Target, the UPF0125 protein F4219_06165 from a Gammaproteobacteria bacterium: MRVNVVYAVVGQAWEVDLECPTGTRVIEAVELALEENEFKEVELKGEETFAVWNEVVRRSHVLQDGDRLEILRDLVVSPMERRRMYAKLNKPDPD
Starting binder, a nanobody, with both chains numbered sequentially: QVQLVESGGGLVQAGGSLRLSCAASGSTSPPLSLGWYRQAPGKQREVVATSVTPGITKYADSVKGRFTISRDNDKNTVDLQMNNLKPEDTADYYCRARPLDDDFSSEAYWGQGTQVTVSS

Predicted complex (target, then binder):
């Protein structure tokens, strides 16, 4: 199963393709990505939101083959788009 | 608090084998990841092999086919079987763990290291 993981901040982005077993969850894919050489400079702050195909997901979400997993922080996503993502999950936007 | 204790390092001739072991304590559940990193003198620490729940394994290209990682979630241990050792494998070997409920905001936990020396 192949998953693409993206982490982007203002002016910089990191991306890696993972080969992982069927049934791999978001939390596992993030850990696998952080261990890749492409992500060696990545430092997460603990407030990141995870999305698959622009839909916010929980850490326990099971990935599918060909998924694009996005690690979102702060101003990479517009405030309005971030509020839509949290509204779809029935959660308050931390802003 | 997770505590990691490595064992099994030592001096071995090229072509030989060693088995490293790491015991994780201080947690009531298996970690998200348990694995091995190494650092040779004057070089940056690098990944050797990792085991990520639910049993995902990953190896550095330089050790594929020679090293095997195995994880026992009941004992919270991770072992590294190192075969066909080369002088280039000489390094301090460190056990690393990330707790299952970690939010990724802090560094993973590290052992104190065990020295492996491979002589020609």
């Amino acid at each position: 199963m192949r998953v693409n993981v993206v982490y982007a901040v203002v002016g910089q982005a990191w991306e890696v393709d993972l080969e992982c077993p069927t049934g791999t969850r978001v939390i596992e894919a993030v850990e696998l990505a952080l261990e890749e050489n492409e992500f060696k400079e990545v430092e997460l702050k603990g407030e990141e939101t995870f999305a698959v195909w622009n839909e916010v997901v929980r850490r326990s979400h099971v990935l599918q083959d060909g998924d694009r997993l996005e690690i979102l922080r702060d101003l990479v996503v517009s405030p309005m788009e971030r509020r839509r993502m949290y509204a779809k999950l029935n959660k308050p936007d931390p802003d | 608090q997770v505590q990691l204790v490595e064992s099994g390092g030592g001096l071995v001739q090229a072509g030989g084998s060693l088995r490293l072991s790491c015991a994780a304590s201080g947690s009531t559940s298996p970690p998200l990841s348990l694995g091995w990193y190494r650092q040779a003198p004057g070089k940056q620490r690098e990944v050797v092999a990792t085991s990520v729940t639910p049993g995902i394994t990953k190896y550095a290209d330089s050790v594929k086919g020679r090293f095997t990682i195995s994880r026992d979630n009941d004992k919270n241990t991770v072992d590294l079987q190192m075969n066909n050792l080369k002088p280039e494998d000489t390094a301090d070997y460190y056990c690393r763990a990330r707790p299952l409920d970690d939010d990724f905001s802090s560094e993973a936990y590290w052992g104190q290291g065990t020295q492996v020396t491979v002589s020609s």

Every structure and every outcome below is computed; nobody has measured binding for any of these designs.

## Mutant 1: L32D and S105E

Problem: Would you expect L32D in CDR1 together with S105E in CDR3 to loosen this binder's hold on the target?

Solution: Yes, the hold is predicted to loosen, and by a wide margin, so the baseline stays the starting design. There, Leu32 packs on the target's Ile27, Glu28 and Glu31, while Ser105 just grazes Leu44, Lys45 and Gly46. The mutant's pose is too uncertain to show new contacts. A likely factor is that Asp32 brings negative charge towards two target glutamates.

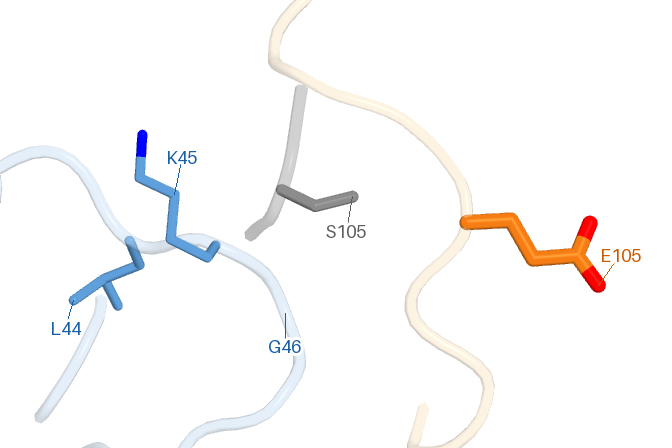
S105E near the target's Leu44, Lys45 and Gly46, with the mutant laid onto the earlier design's pose; old side chain gray, new one orange, target residues blue. Dashes in these pictures mark polar contacts in a single prediction; the discussion ignores those that don't recur across predictions.

## Mutant 2: L100A and D101R

Problem: Does the pair L100A and D101R, both in CDR3, make this binder a better binder?

Solution: No, a worse one by prediction, and the baseline stands. In the baseline both residues touch the target only lightly, Leu100 at Arg25 and Ile27, Asp101 at Arg59. The model does not settle on a pose for the mutant. Arg101 probably sits poorly near Arg59, since both carry positive charge, but the loss of Leu100's bulk could matter too.

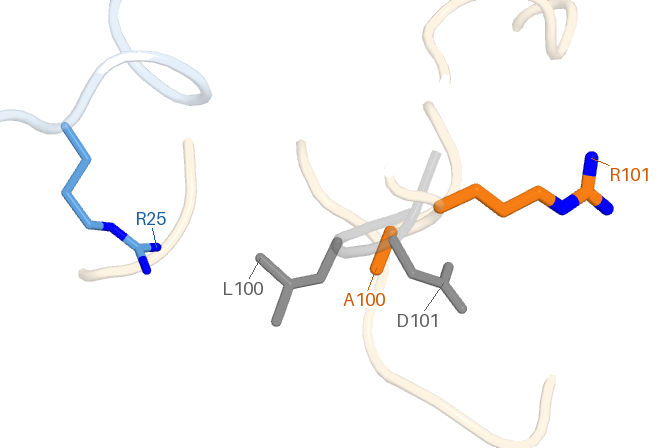
L100A and D101R, with the target's Arg25.

## Mutant 3: F104Y and S105E

Problem: Gain, loss or no change from F104Y plus S105E, neighbours in CDR3?

Solution: Loss, and a large one in the computed ranking; the baseline is kept. Phe104 packs on Ile27, Val30, Glu31, Leu34 and Leu44 of the target, a mostly greasy set, and Ser105 lightly meets Leu44, Lys45 and Gly46. No dependable pose emerges for the mutant. Tyrosine's added hydroxyl may suit such greasy surroundings less well, though the pair cannot be separated here.

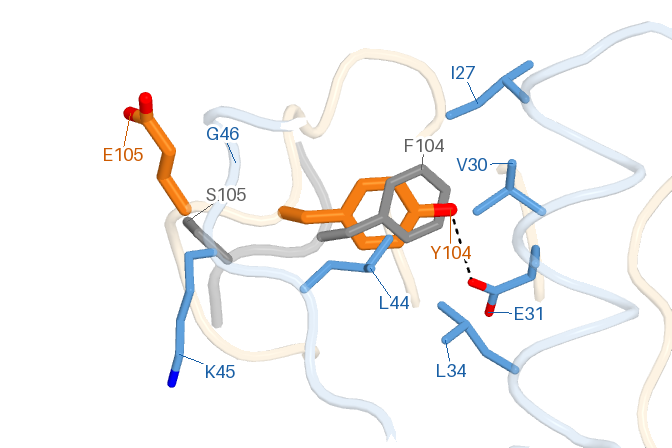
F104Y and S105E, with the target's Ile27, Val30, Glu31, Leu34, Leu44, Lys45 and Gly46.

## Mutant 4: T50E and K58Y

Problem: Would you expect T50E and K58Y, both in CDR2, to loosen this binder's hold on the target?

Solution: Yes, it loosens greatly in the prediction, and the baseline is unchanged. Thr50 hydrogen-bonds to and packs on the target's Glu35, and Lys58 forms a salt bridge with Glu36. The mutant's contacts cannot be read with confidence. The charges offer a plausible reason: one substitution adds a negative side chain beside Glu35, and the other removes a positive one near Glu36.

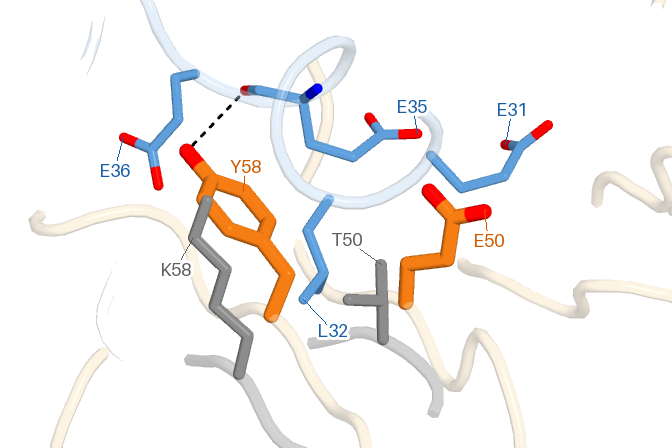
T50E and K58Y, with the target's Glu31, Leu32, Glu35 and Glu36.

## Mutant 5: F104Y and S105L

Problem: Does F104Y with S105L, again in CDR3, make this binder a better binder?

Solution: No, it is predicted to be a worse one, so the baseline holds its place. Leu105 gains packing on the target's Ile27 and Leu44, but Tyr104 is left packing on Gly46 alone, where Phe104 covers five residues. The binder's Arg96 also loses its salt bridge with Glu35. The new leucine contacts apparently do not make up for these losses.

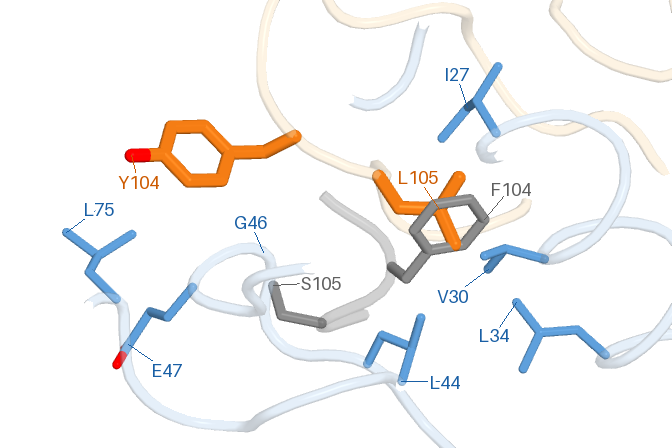
F104Y and S105L, with the old binder laid onto the new pose and the target's Ile27, Val30, Leu34, Leu44, Gly46, Glu47 and Leu75.

## Mutant 6: P54Q

Problem: Gain, loss or no change from the single substitution P54Q in CDR2?

Solution: Gain, according to the prediction, and this mutant becomes the new baseline. Residue 54 packs on the target's Glu28 both before and after. Next to it, Thr53 picks up a hydrogen bond to Glu28, while Val52 gives up its packing on Leu32. The extra hydrogen bond may explain the improvement, which here belongs to P54Q alone.

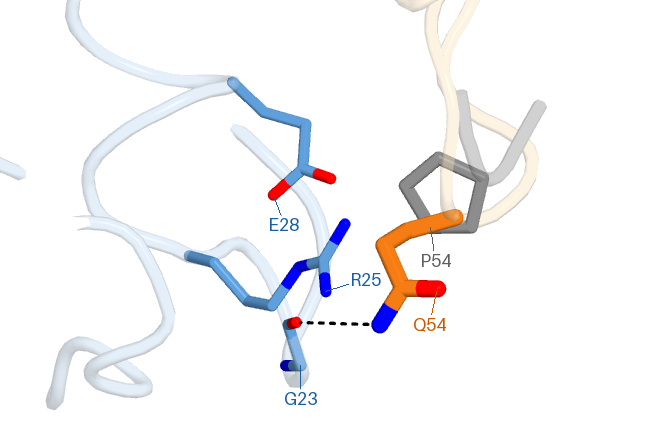
P54Q, with the target's Gly23, Arg25 and Glu28.

## Mutant 7: T50Y and S105G

Problem: Would you expect T50Y in CDR2 and S105G in CDR3 to loosen this binder's hold on the target?

Solution: No, the predicted hold tightens, and the pair is carried into the baseline. Thr50's hydrogen bond to Glu35 goes, but Tyr50 packs on both Leu32 and Glu35. The framework's Tyr37 now hydrogen-bonds to and packs on Glu35, and Val52 packs on Glu31. Against that, Lys58 loses its salt bridge with Glu36, and Gly105 only skims the target where Ser105 packs on Lys45. Tyrosine's larger surface probably helps, but the pair shares the credit.

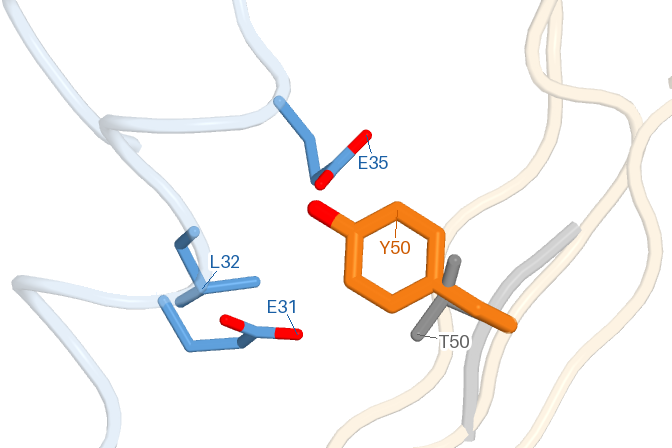
T50Y, with the target's Glu31, Leu32 and Glu35.

## Mutant 8: Y50F and G105K

Problem: Does Y50F in CDR2 with G105K in CDR3 make this binder a better binder?

Solution: No, a worse one in the model's estimate; the baseline remains. Phe50 packs on the same Leu32 and Glu35 as Tyr50, Lys105 adds packing on Gly46, and Lys58 regains its salt bridge with Glu36. On contacts alone this looks no poorer. One possible cost is Lys105's positive charge near the target's Lys45.

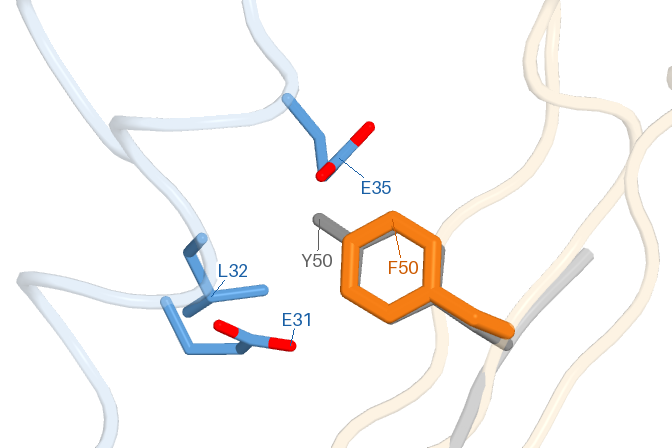
Y50F, with the target's Glu31, Leu32 and Glu35.

## Mutant 9: K58F and F104M

Problem: Gain, loss or no change from K58F in CDR2 and F104M in CDR3?

Solution: Loss, predicted to be large, and the baseline stays. In it, Lys58 packs on the target's Leu32, and Phe104 packs on Ile27, Val30, Glu31, Leu34 and Leu44. The mutant yields no pose firm enough to interpret. Methionine is also greasy but lacks the aromatic ring, which may matter at 104; the share due to K58F is unknown.

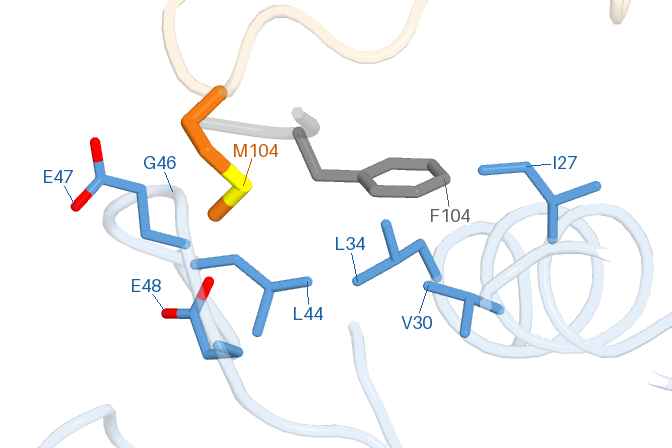
F104M laid onto the earlier design's pose, with the target's Ile27, Val30, Leu34, Leu44, Gly46, Glu47 and Glu48.

## Mutant 10: L100Y and G105P

Problem: Would you expect L100Y and G105P, both in CDR3, to loosen this binder's hold on the target?

Solution: Yes, it is expected to loosen sharply, so nothing is carried forward. Tyr100 packs on Ile27 and Pro105 on Leu44, but the backbone hydrogen bond from residue 100 to the target's Arg59 disappears. Phe104 trades its packing on Glu31 and Leu34 for Arg59, Asp103 leaves Gly46, and Arg98 adds packing on Glu31. The likeliest reading is that the new contacts disturb better ones nearby.

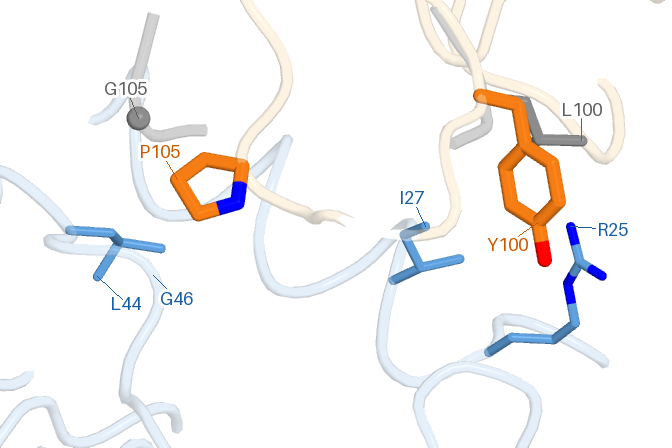
L100Y and G105P, with the old binder laid onto the new pose and the target's Arg25, Ile27, Leu44 and Gly46.

## Mutant 11: Y50T and Q54G

Problem: Does the CDR2 pair Y50T and Q54G make this binder a better binder?

Solution: No, it is predicted to be about the same, and the baseline is retained. Thr50 swaps packing on Leu32 for a hydrogen bond to Glu35, and Gly54 hardly reaches Glu28. Lys58 recovers its salt bridge with Glu36 and Phe104 adds Phe50 of the target, while Tyr37 stops packing on Glu35 and Val52 on Glu31. Gains and losses seem to cancel.

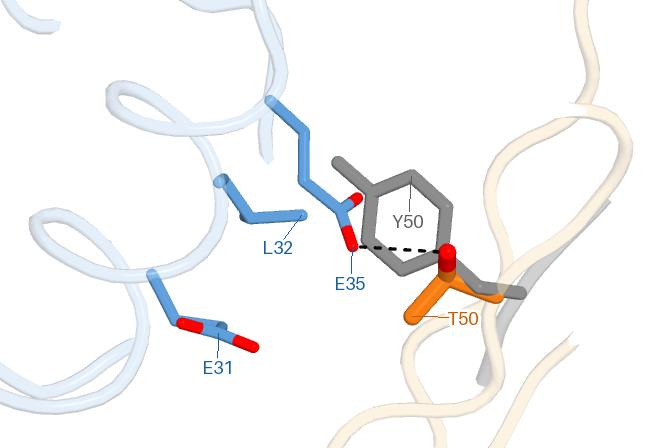
Y50T, with the target's Glu31, Leu32 and Glu35.

## Mutant 12: Y50P and D102G

Problem: Gain, loss or no change from Y50P in CDR2 and D102G in CDR3?

Solution: Loss, and a heavy one by prediction; the baseline is untouched. Tyr50 packs on the target's Leu32 and Glu35, and Asp102 offers a backbone hydrogen bond to Arg59. The mutant's own contacts are unresolved. Proline has far less surface than tyrosine to lay against the target, which may be part of the cause.

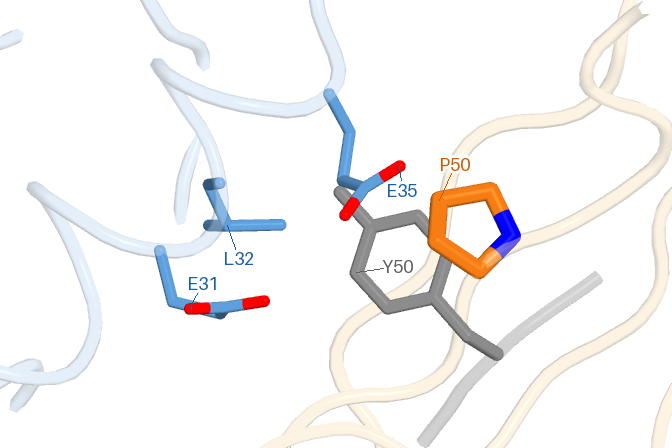
Y50P, with the target's Glu31, Leu32 and Glu35.

## Mutant 13: S33H and D102Y

Problem: Would you expect S33H in CDR1 and D102Y in CDR3 to loosen this binder's hold on the target?

Solution: Yes, the computed hold loosens a great deal, and the baseline stays put. The contacts do not explain it. His33 keeps Ser33's hydrogen bond to and packing on Glu31 and adds Glu35, residue 102 keeps its backbone hydrogen bond to Arg59, and Phe104 gains Phe50. D102Y does remove a negative charge near Arg59, which might contribute.

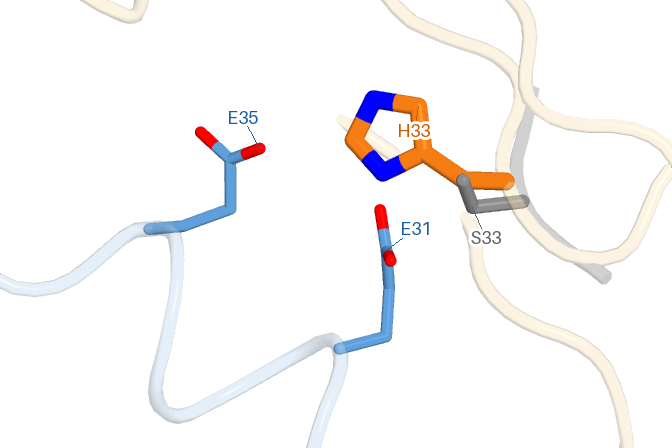
S33H, with the target's Glu31 and Glu35.

## Mutant 14: P31L and A108V

Problem: Does P31L in CDR1 with A108V in CDR3 make this binder a better binder?

Solution: Yes, it does in the prediction, and both substitutions join the baseline. Neither position has a steady contact with the target before or after, so the interface gives no reason for the gain, and the pair does not show which substitution matters.

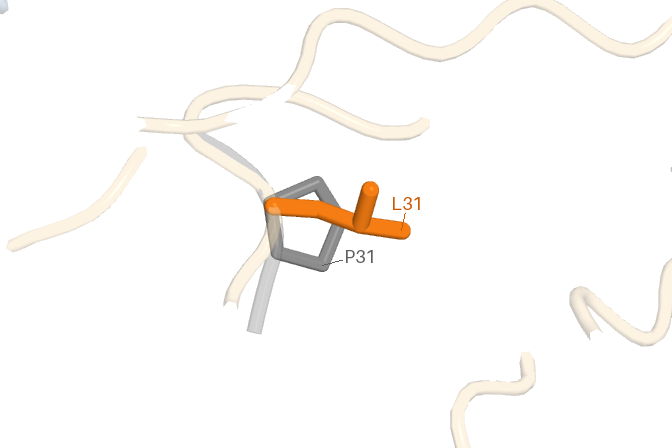
P31L, with no target residue close enough to be drawn.

## Mutant 15: L32I and D101E

Problem: Gain, loss or no change from L32I in CDR1 and D101E in CDR3?

Solution: Loss, again predicted to be large, with the baseline kept. Leu32 packs on the target's Ile27 and Glu31, and Asp101 lightly touches Arg59. Both substitutions preserve the chemical class, greasy for greasy and acid for acid, yet the mutant's pose is not settled. Side-chain shape may count here, though the contacts cannot confirm it.

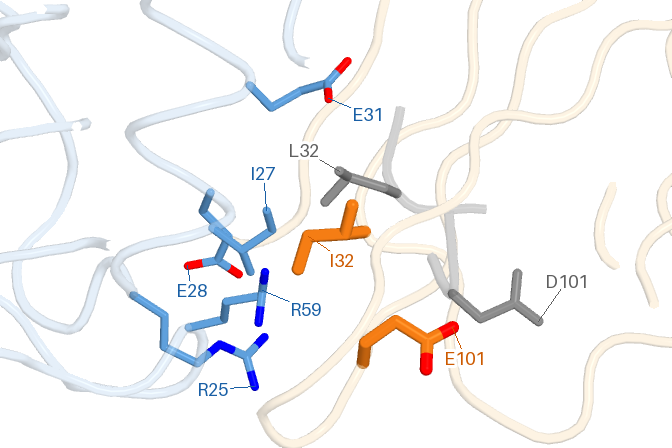
L32I and D101E, with the target's Arg25, Ile27, Glu28, Glu31 and Arg59.

## Mutant 16: R98D and L100H

Problem: Would you expect R98D and L100H, both in CDR3, to loosen this binder's hold on the target?

Solution: Yes, it loosens severely in the model, and the baseline stands. Arg98 makes a salt bridge with the target's Glu31, and Leu100 a backbone hydrogen bond to Arg59. What replaces them is unclear. R98D puts a negative charge where a positive one meets Glu31, so repulsion is a reasonable suspect.

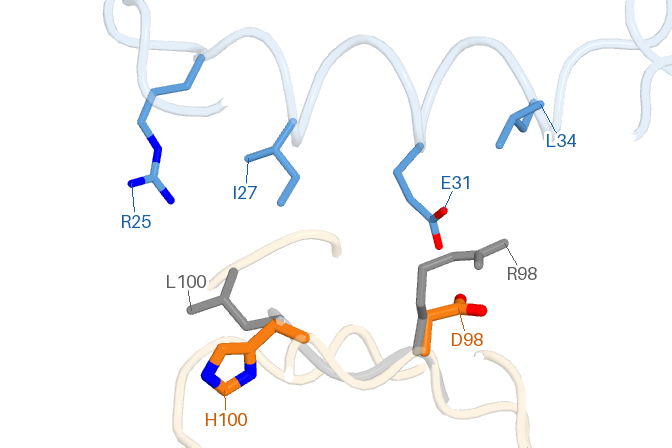
R98D and L100H laid onto the earlier design's pose, with the target's Arg25, Ile27, Glu31 and Leu34.

## Mutant 17: F104Y

Problem: Does F104Y, now on its own, make this binder a better binder?

Solution: No, a worse one is predicted, and the baseline is unchanged. Phe104 packs on Ile27, Val30, Glu31, Leu34, Leu44 and Phe50; Tyr104 keeps only Phe50 and adds Arg59. Leu100's backbone hydrogen bond to Arg59 and Asp103's packing on Gly46 also vanish. With no partner to share the blame, the loss traces to this substitution, probably because the hydroxyl fits poorly among greasy residues.

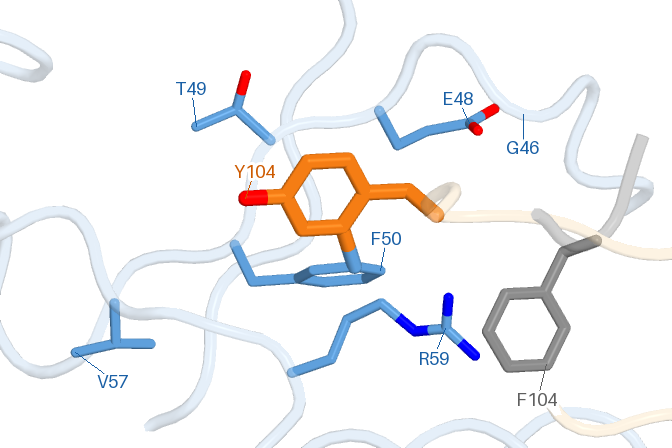
F104Y, with the old binder laid onto the new pose and the target's Gly46, Glu48, Thr49, Phe50, Val57 and Arg59.

## Mutant 18: Q54K and R98H

Problem: Gain, loss or no change from Q54K in CDR2 and R98H in CDR3?

Solution: Loss, with a large predicted drop, so the baseline remains. Lys54 still packs on Glu28 but also crowds the target's Arg25, a like charge. His98 keeps a hydrogen bond to Glu31 and packs on it, but Arg98's salt bridge is gone. Asp103 gains a salt bridge with Arg59, and Ile56 loses Thr24. Less favourable charge pairing is a likely contributor.

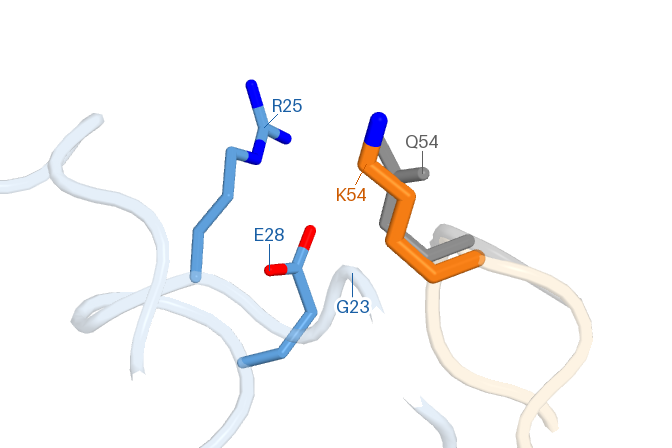
Q54K, with the target's Gly23, Arg25 and Glu28.

## Mutant 19: Q54P and P99T

Problem: Would you expect Q54P in CDR2 and P99T in CDR3 to loosen this binder's hold on the target?

Solution: Yes, the prediction shows it loosening markedly, and the baseline is kept. Gln54 packs on Glu28, whereas Pro99 has no steady target contact. The mutant's pose is unreliable. Q54P restores the starting residue, consistent with the earlier gain from P54Q, but the size of this drop remains unexplained.

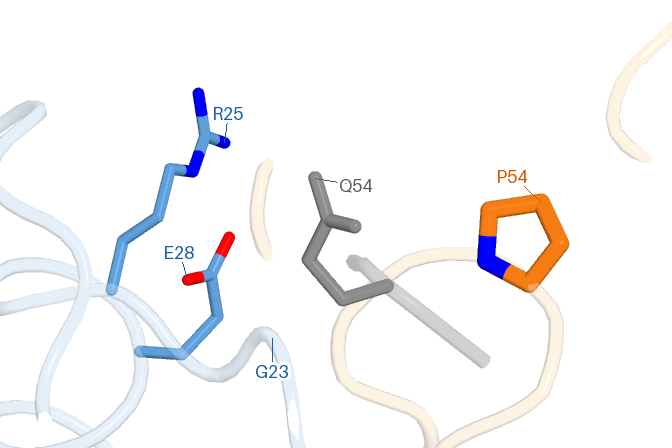
Q54P laid onto the earlier design's pose, with the target's Gly23, Arg25 and Glu28.

## The best design

The overall best is mutant 14, which carries P31L, T50Y, P54Q, S105G and A108V. It is predicted to be far better than the starting design.

Best design: QVQLVESGGGLVQAGGSLRLSCAASGSTSPLLSLGWYRQAPGKQREVVAYSVTQGITKYADSVKGRFTISRDNDKNTVDLQMNNLKPEDTADYYCRARPLDDDFGSEVYWGQGTQVTVSS

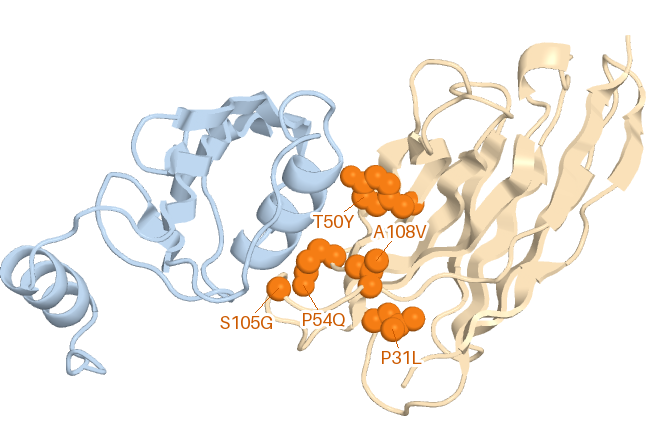
The whole final complex, target pale blue and binder pale orange, with the side chains that differ from the start as orange spheres.

## What this target wants from a binder

The predictions favor a greasy, aromatic anchor from CDR3 and positive charge facing the target's acidic helix residues. Position 104 is the clearest case: phenylalanine packs among Ile27, Val30, Leu34, Leu44 and Phe50, and tyrosine alone costs predicted affinity. Methionine also does badly, though only alongside K58F.

Arg96 and Arg98 pair with Glu31, and Arg96 also with Glu35. Position 96 is never varied; at 98, aspartate and histidine both coincide with large losses, each with a partner. Lys58 likewise seems worth keeping, since both aromatic replacements fall in poor pairs.

In CDR1, leucine at 32 is favored over aspartate or isoleucine, again only from paired tests. In CDR2, position 50 accepts tyrosine or, alongside Q54G, threonine; glutamate beside Glu35 looks unwise. At 54, glutamine beats proline when tested alone, and lysine near Arg25 is a doubtful choice. Glycine at 105 belongs to the best design, while every bulkier or charged replacement there appears in a losing pair.

The loop around Arg59 is met by backbone hydrogen bonds from residues 100 and 102, so changes there call for caution even when the side chain seems idle. Finally, P31L and A108V suggest that residues away from the interface can matter, for reasons the contacts do not reveal.